# Fitting a nanobody to a UPF0223 family protein

The target, a UPF0223 family protein from Lactobacillaceae: MKKENNNYEYPIDYDWSTEEITNIIKFYNVIEEAYEGGVDKNKLLSAYNDFRKIVPMKMDQNNLSKRFETESGYSIYKVIKAAQGATIEYIKF

The starting nanobody (VHH): QVQLVESGGRLVQTGGSLRLSCAASGDTSSINFVGWFRQAPGKEREFVAAIRWSSGSKYYADSVAGRFTISRDNAKNTVALQMNSLKPEDTAIYYCAALGEDSTSPTMDYWGQGTQVTVSS

The predicted pose of the binder on its target:
């Protein structure tokens, strides 16, 4: 990612509480970190578990992931799949 | 530690514009996100917008998308919220908030004191 001014508008549901939005932002951030410099596997999977509690329906998870990838170019699916199958402590793309 | 100081809140007319500013000081290298939340009388605090400190990635609540713009001035360690096409329902205390890179908090780590925005009809 080399944009000086990032124009990404990531999907945020305004019905979410302050706590829920904070955790969603943290989840999007760990996905970005995986692509941009690497991220601890346990931090990533913990953020993913919190994300699933907030967005329990698979269809909604997929819809958010598609919108996130459209904006960022980053695939949540690929990052999570790599983390779940990894024997190493860091995930980097 | 990080301190946040908001400024720019005032009374404006419906349809008007206003720019809020948030100055961050202290150990700003630990900041991951800065954002704006607001609280109207008798309502819960709600998310408005946020910006990722390093990359400039932006997040907006649907209710303000297209009307508000969040931006960062790296040279001044400030974050601004440009509010256009203001409506009476935008009336609230606006809080600047920040999230640190190693945060374990269930909400934002740092909060400012708030600045009052009042939009008259």
């Amino acid at each position: 990612m080399k944009k000086e001014n990032n124009n990404y508008e990531y999907p945020i549901d305004y019905d979410w509480s302050t706590e829920e939005i904070t955790n969603i932002i943290k989840f999007y951030n760990v996905i970005e970190e995986a692509y941009e410099g690497g991220v601890d596997k346990n931090k990533l999977l913990s953020a993913y578990n919190d994300f699933r509690k907030i967005v329990p329906m698979k269809m909604d998870q997929n819809n958010l992931s598609k919108r996130f990838e459209t904006e960022s170019g980053y695939s949540i699916y690929k990052v999570i799949k790599a983390a779940q199958g990894a024997t190493i402590e860091y995930i980097k793309f | 530690q990080v301190q946040l100081v908001e400024s720019g809140g005032r009374l404006v007319q419906t349809g008007g514009s206003l720019r809020l500013s948030c100055a961050a000081s202290g150990d700003t290298s630990s900041i991951n996100f800065v954002g704006w939340f607001r609280q109207a009388p008798g309502k819960e605090r709600e998310f408005v917008a946020a910006i990722r400190w390093s990359s400039g990635s932006k997040y907006y609540a649907d209710s303000v998308a297209g009307r508000f713009t969040i931006s960062r001035d790296n040279a001044k360690n400030t974050v601004a919220l440009q509010m256009n096409s203001l409506k009476p329902e935008d009336t609230a205390i606006y809080y600047c908030a920040a999230l640190g890179e190693d945060s374990t908090s269930p909400t934002m780590d740092y909060w400012g004191q708030g600045t009052q925005v009042t939009v008259s009809s």

The site combines a strand (target Y8 to Y10), nearby loop residues such as I12, and a helical surface running from T18 to E36. Residues are numbered sequentially along each chain, with no antibody numbering scheme. Every structure and binding effect here comes from a prediction model, and none is measured.

## CDR2, between strand and helix

What happens when the binder takes S57G, K58G and Y59I together? S57 hydrogen-bonds to target E32, K58 pairs its backbone with target Y8 and Y10, and Y59 rests against target Y10, I12, I25 and Y28.

The calculation rates the design about level with the start, which stays. The glycines only graze the target, I59 keeps just Y10, and binder R52 loses its hydrogen bond to target N29. Binder F33 gains contact with target Y10, but the contacts do not explain why so many losses cost so little.

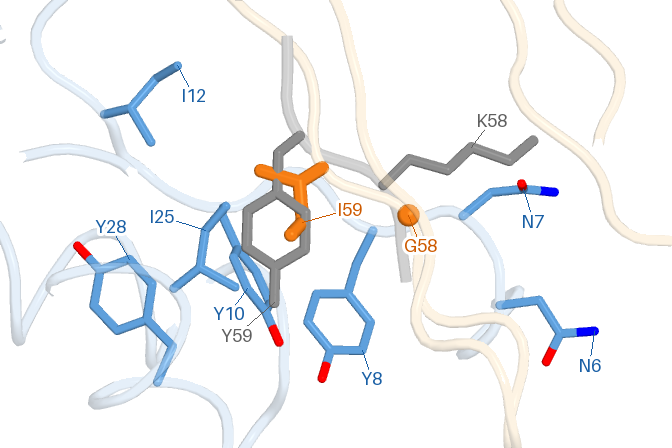
Y59I and K58G near target Y8, Y10, I12, I25 and Y28, with old side chains gray, new ones orange and target residues blue. Only one of the repeated predictions is pictured each time, with dashes for its possible hydrogen bonds; only those that persist from model to model count as bonds in the text.

How about R52G, S57A and T104I? Binder R52 forms salt bridges with target E32 and E36 and a hydrogen bond with N29. Binder S57 bonds to target E32, while T104 hardly reaches target K26.

This design is inferior by the score, and the model cannot place it reliably. Stripping polar groups from two CDR2 positions may matter, though no single substitution can be blamed.

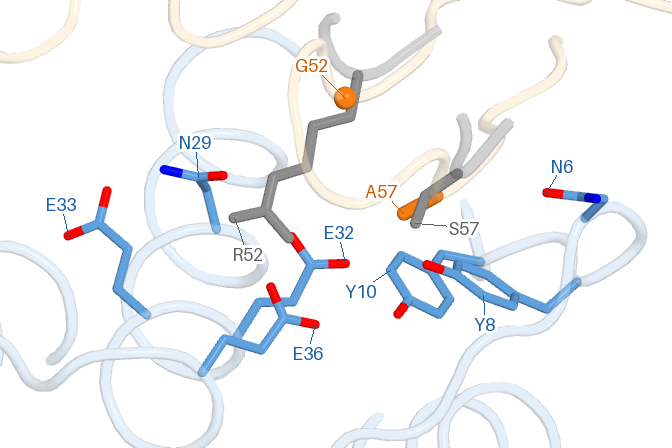
S57A and R52G beside target N29, E32 and E36.

What does R52T do alone? It takes the same doubly salt-bridged arginine and puts a short, neutral side chain in its place.

The design is expected to be a stronger binder and becomes the best so far. T52 only brushes target N29, but binder N32 now hydrogen-bonds to that residue, and binder F33 reaches target T22. The salt bridges are evidently dispensable in the model, perhaps because a shorter side chain lets CDR1 settle against the helix.

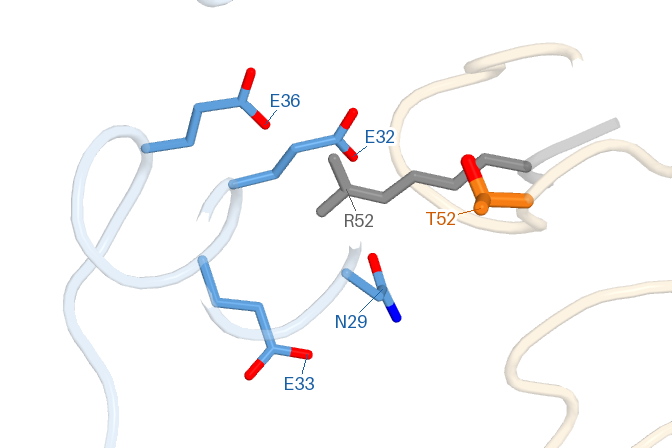
R52T facing target N29, E32, E33 and E36.

## The binder's aromatic contacts

With T52 in place, what comes of F33D, Y59W and S105F? Binder F33 lies on target T22 and I25, Y59 covers target Y10, I12, I25 and Y28, and S105 skims target K26.

The calculation strongly disfavors the trio and finds no convincing pose. A charge against nonpolar I25 could be costly, as could a bulkier ring at binder position 59, but their effects cannot be separated.

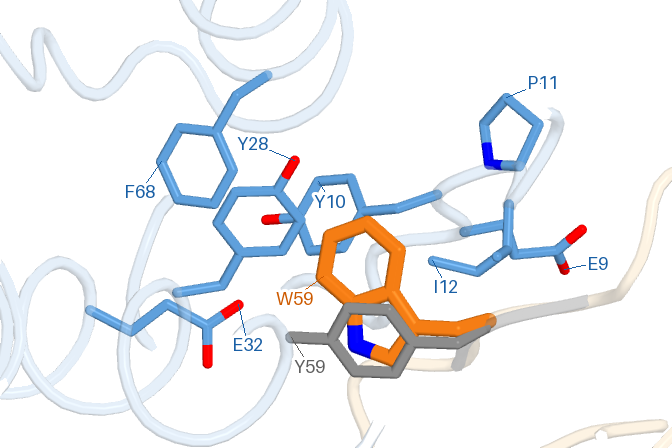
Y59W, overlaid on the earlier design's pose, near target Y10, I12 and Y28.

And Y59M by itself? This trades the binder's ring on target Y10, I12, I25 and Y28 for a flexible, nonpolar chain.

It is predicted to be very harmful, leaving the binding mode uncertain. With these particular neighbors, the tyrosine's broad, rigid surface may be needed to steady CDR2.

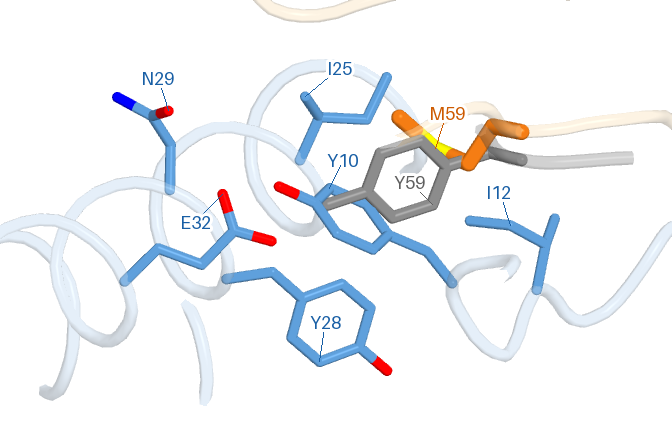
Y59M among target Y10, I12, I25 and Y28.

What about F33Y? The substitution adds just a hydroxyl to the binder ring that sits on target T22 and I25.

The design is far inferior by the score, with no dependable pose. The hydroxyl may lack room or a hydrogen-bond partner, a reading consistent with the earlier result for the design carrying polar D33.

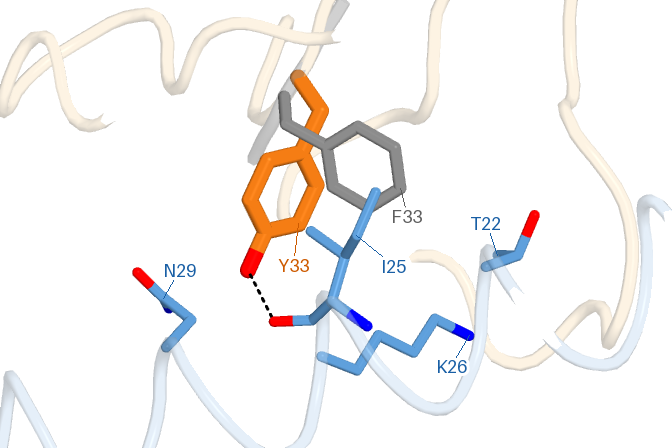
F33Y beside target T22, I25, K26 and N29.

## CDR3 and the strand pairing

How does P106R fare? Binder P106, in CDR3, leans on the acidic target residue E19.

The substitution is predicted to be harmless but brings no clear gain, so it is not kept. R106 retains the contact, adds a salt bridge to E19 and makes a hydrogen bond involving backbone with target N23. Binder K58 also bonds to target N7. These polar gains may do little more than repay the cost of displacing water.

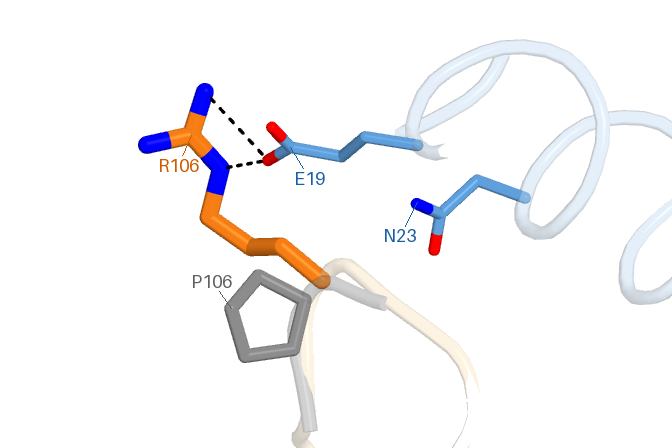
P106R next to target E19 and N23.

What follows from combining T52L, K58T and P106G? Binder T52 grazes target N29, K58 pairs with the target strand and touches E9, and P106 meets target E19.

A weaker binder is expected, and its placement is unresolved. Glycine could loosen CDR3 while giving up side-chain contact with E19, though the other two substitutions may contribute.

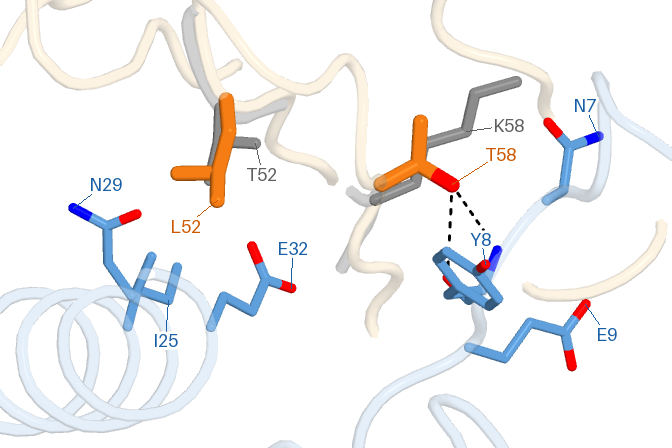
K58T and T52L near target Y8, E9 and N29.

What about S57F, K58Y and L99S? Binder S57 touches target Y8 and bonds to E32, K58 runs along the target strand, and L99 contacts target T22 and K26.

The set is heavily disfavored by the calculation, which settles on no trustworthy pose. Two new rings might crowd the strand, phenylalanine cannot make the serine's hydrogen bond, and S99 offers less surface to the helix. Any of these could be responsible.

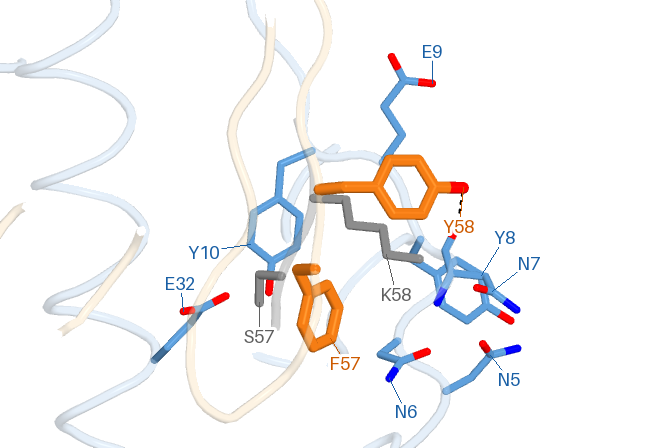
S57F and K58Y near target Y8, E9, Y10 and E32.

How do K58I, L99Y and P106R work together? Binder K58 pairs with target Y8 and Y10 and touches E9, L99 sits on target T22 and K26, and P106 is against target E19.

The design is superior by the score, and all three substitutions carry forward. I58 and Y99 keep their predecessors' partners, while R106 again bonds to target E19 and N23. Binder T52 gains a hydrogen bond to target N29 and T107 meets E19, though W111 leaves target T18.

Isoleucine suits a strand conformation, and tyrosine offers a broader face to the helix. Since P106R alone changes little, the gain probably involves one or both of these.

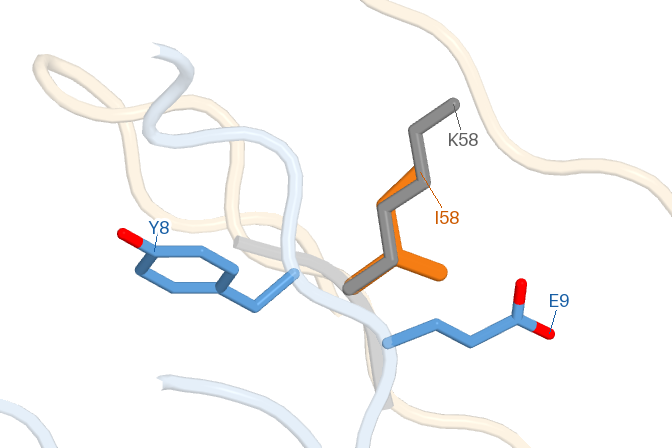
K58I alongside target Y8 and E9.

From this new base, what do T52R, Y99L and R106G do? Binder T52 bonds to target N29, Y99 covers target T22 and K26, and R106 engages target E19 and N23.

The result is expected to be a much weaker binder, and no reliable pose emerges. The design restores the arginine whose replacement helped earlier, shrinks position 99 and removes the side chain that pairs with E19. Both designs carrying G106 fare poorly, but neither isolates it.

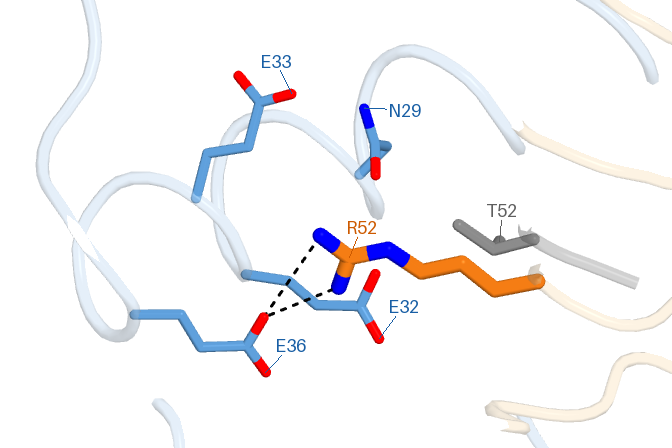
T52R near target N29, E32, E33 and E36.

What is the effect of S55Y, I58V and T107G? Binder S55 lightly touches target N6, N7, E32 and E36, I58 pairs with the target strand, and T107 contacts target E19.

Together they are predicted to be very harmful. Y55 presses on target E32, E33 and E36, while V58 loses the backbone pairing and contacts target N6 instead. G107 scarcely reaches the target, and binder T52 loses its bond to N29. The large ring may pry CDR2 away from the strand, although it is not tested alone.

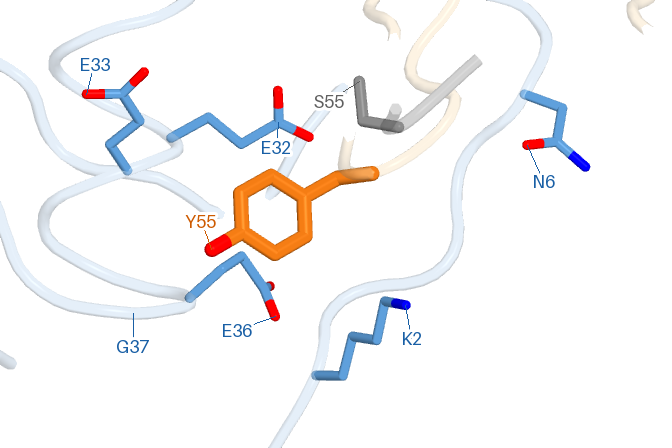
S55Y beside target E32, E33 and E36.

## CDR1 and CDR2

What does Y59F change? In the best design so far, binder Y59 contacts target Y10, I12, I25 and Y28 and also hydrogen-bonds to target N29.

The calculation disfavors it. F59 keeps all four packing partners but loses the hydrogen bond. Binder T52's bond to N29 also disappears, as does a salt bridge from binder E101 to target K43. In this setting, the hydroxyl seems to support a small polar network around N29.

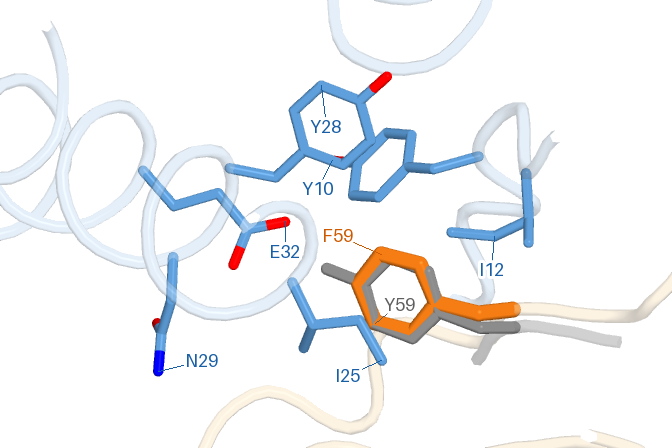
Y59F among target Y10, I12, I25, Y28 and N29.

And N32V? Binder N32, in CDR1, is another hydrogen-bond partner of target N29.

The score is essentially unchanged, and the substitution is set aside. V32 makes only glancing contact with N29, and binder T52's bond to it goes too. Binder Y60 and D62 gain backbone bonds to target Y10 and I12 respectively, W111 returns to target T18, and binder E101 no longer sits close to the like-charged target E33. The gains and losses may simply cancel.

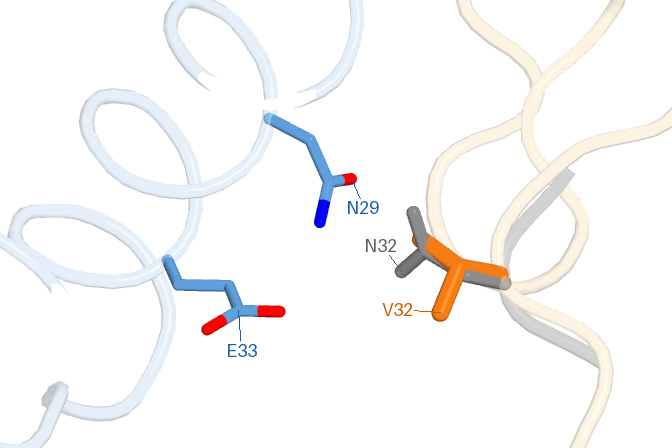
N32V near target N29 and E33.

What happens with N32V, T52L and Y59M at once? All three outgoing binder residues hydrogen-bond to target N29, and Y59 also spans target Y10, I12, I25 and Y28.

This design is expected to be a stronger binder and becomes the best so far. V32 and L52 both pack against N29, while M59 holds target Y10, I12 and I25. Binder S57 gains contact with target Y8, and W111 with T18. Binder E101 loses both its repulsion from target E33 and its bridge to K43, and T107 leaves E19.

Y59M alone was predicted to be very harmful on an earlier base, and N32V alone does little. Nonpolar packing may work best when it replaces the whole polar network, although the intervening changes at binder positions 58, 99 and 106 could also help accommodate methionine.

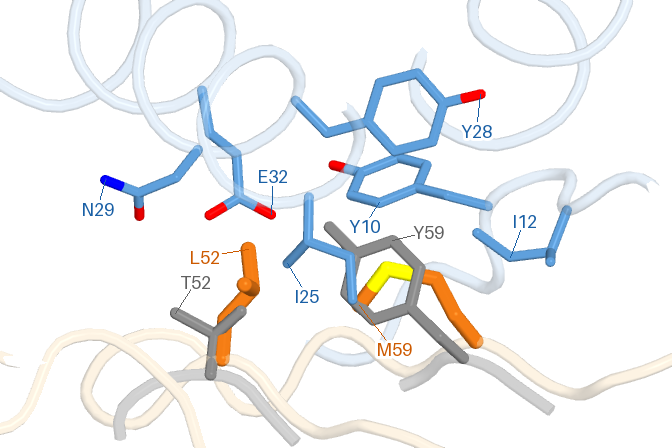
Y59M and T52L near target Y10, I12, I25 and N29.

What about S29D? Binder S29 lies in CDR1 and has no consistent contact with the target.

The substitution is predicted to be harmless, with no advantage, and serine stays. D29 finds no steady partner either, which probably explains why the added charge matters so little.

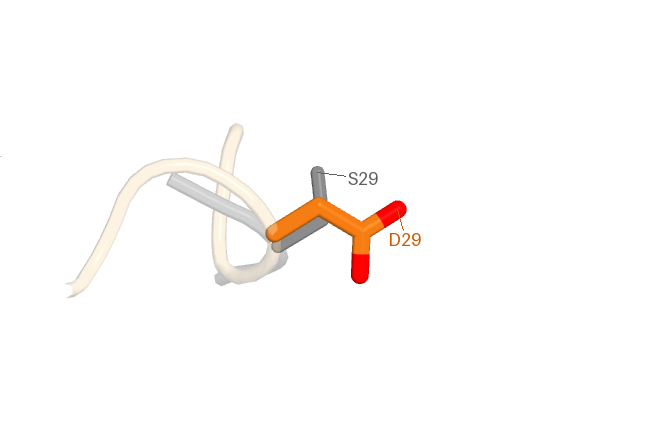
S29D, with no target residue close enough to be drawn.

## The whole interface

The best design overall carries N32V, R52L, K58I, Y59M, L99Y and P106R. It is far superior to the start by the score, and its interface is predicted with confidence.

Its sequence: QVQLVESGGRLVQTGGSLRLSCAASGDTSSIVFVGWFRQAPGKEREFVAAILWSSGSIMYADSVAGRFTISRDNAKNTVALQMNSLKPEDTAIYYCAAYGEDSTSRTMDYWGQGTQVTVSS

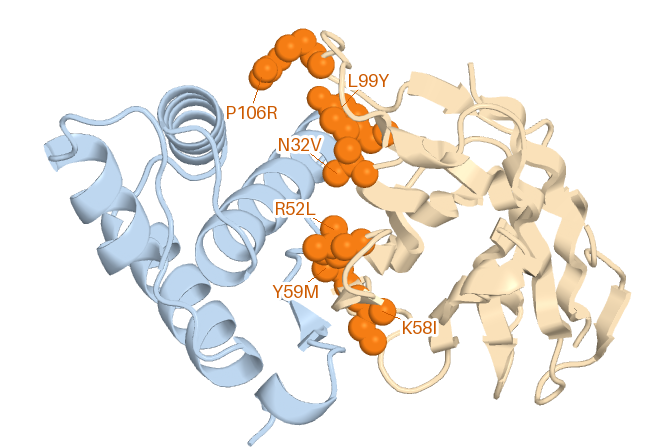
The final complex, with the target pale blue, the binder pale orange and side chains that differ from the start as orange spheres.

The predictions favor a largely nonpolar surface against target I12, I21, T22 and I25, supplied by binder F33, F47 and M59, with framework F37 and W111 on target T18. They also favor backbone pairing with target Y8 and Y10, which isoleucine at binder position 58 preserves, and a small hydrogen-bonding residue at 57 for target E32.

Around target N29, the preferred arrangement is V32 and L52 together with M59. In CDR3, Y99 covers target T22 and K26, and R106 bridges target E19 and D50, although arginine alone brings no predicted gain.

The calculations argue against a hydroxyl on binder F33, arginine at 52, and replacing Y59 on its own with methionine or phenylalanine. Large rings at 55 or 57 and glycine at 106 are also suspect, but appear only in combinations. Overall, the predictions reward neighboring side chains that fit together more than they reward extra salt bridges.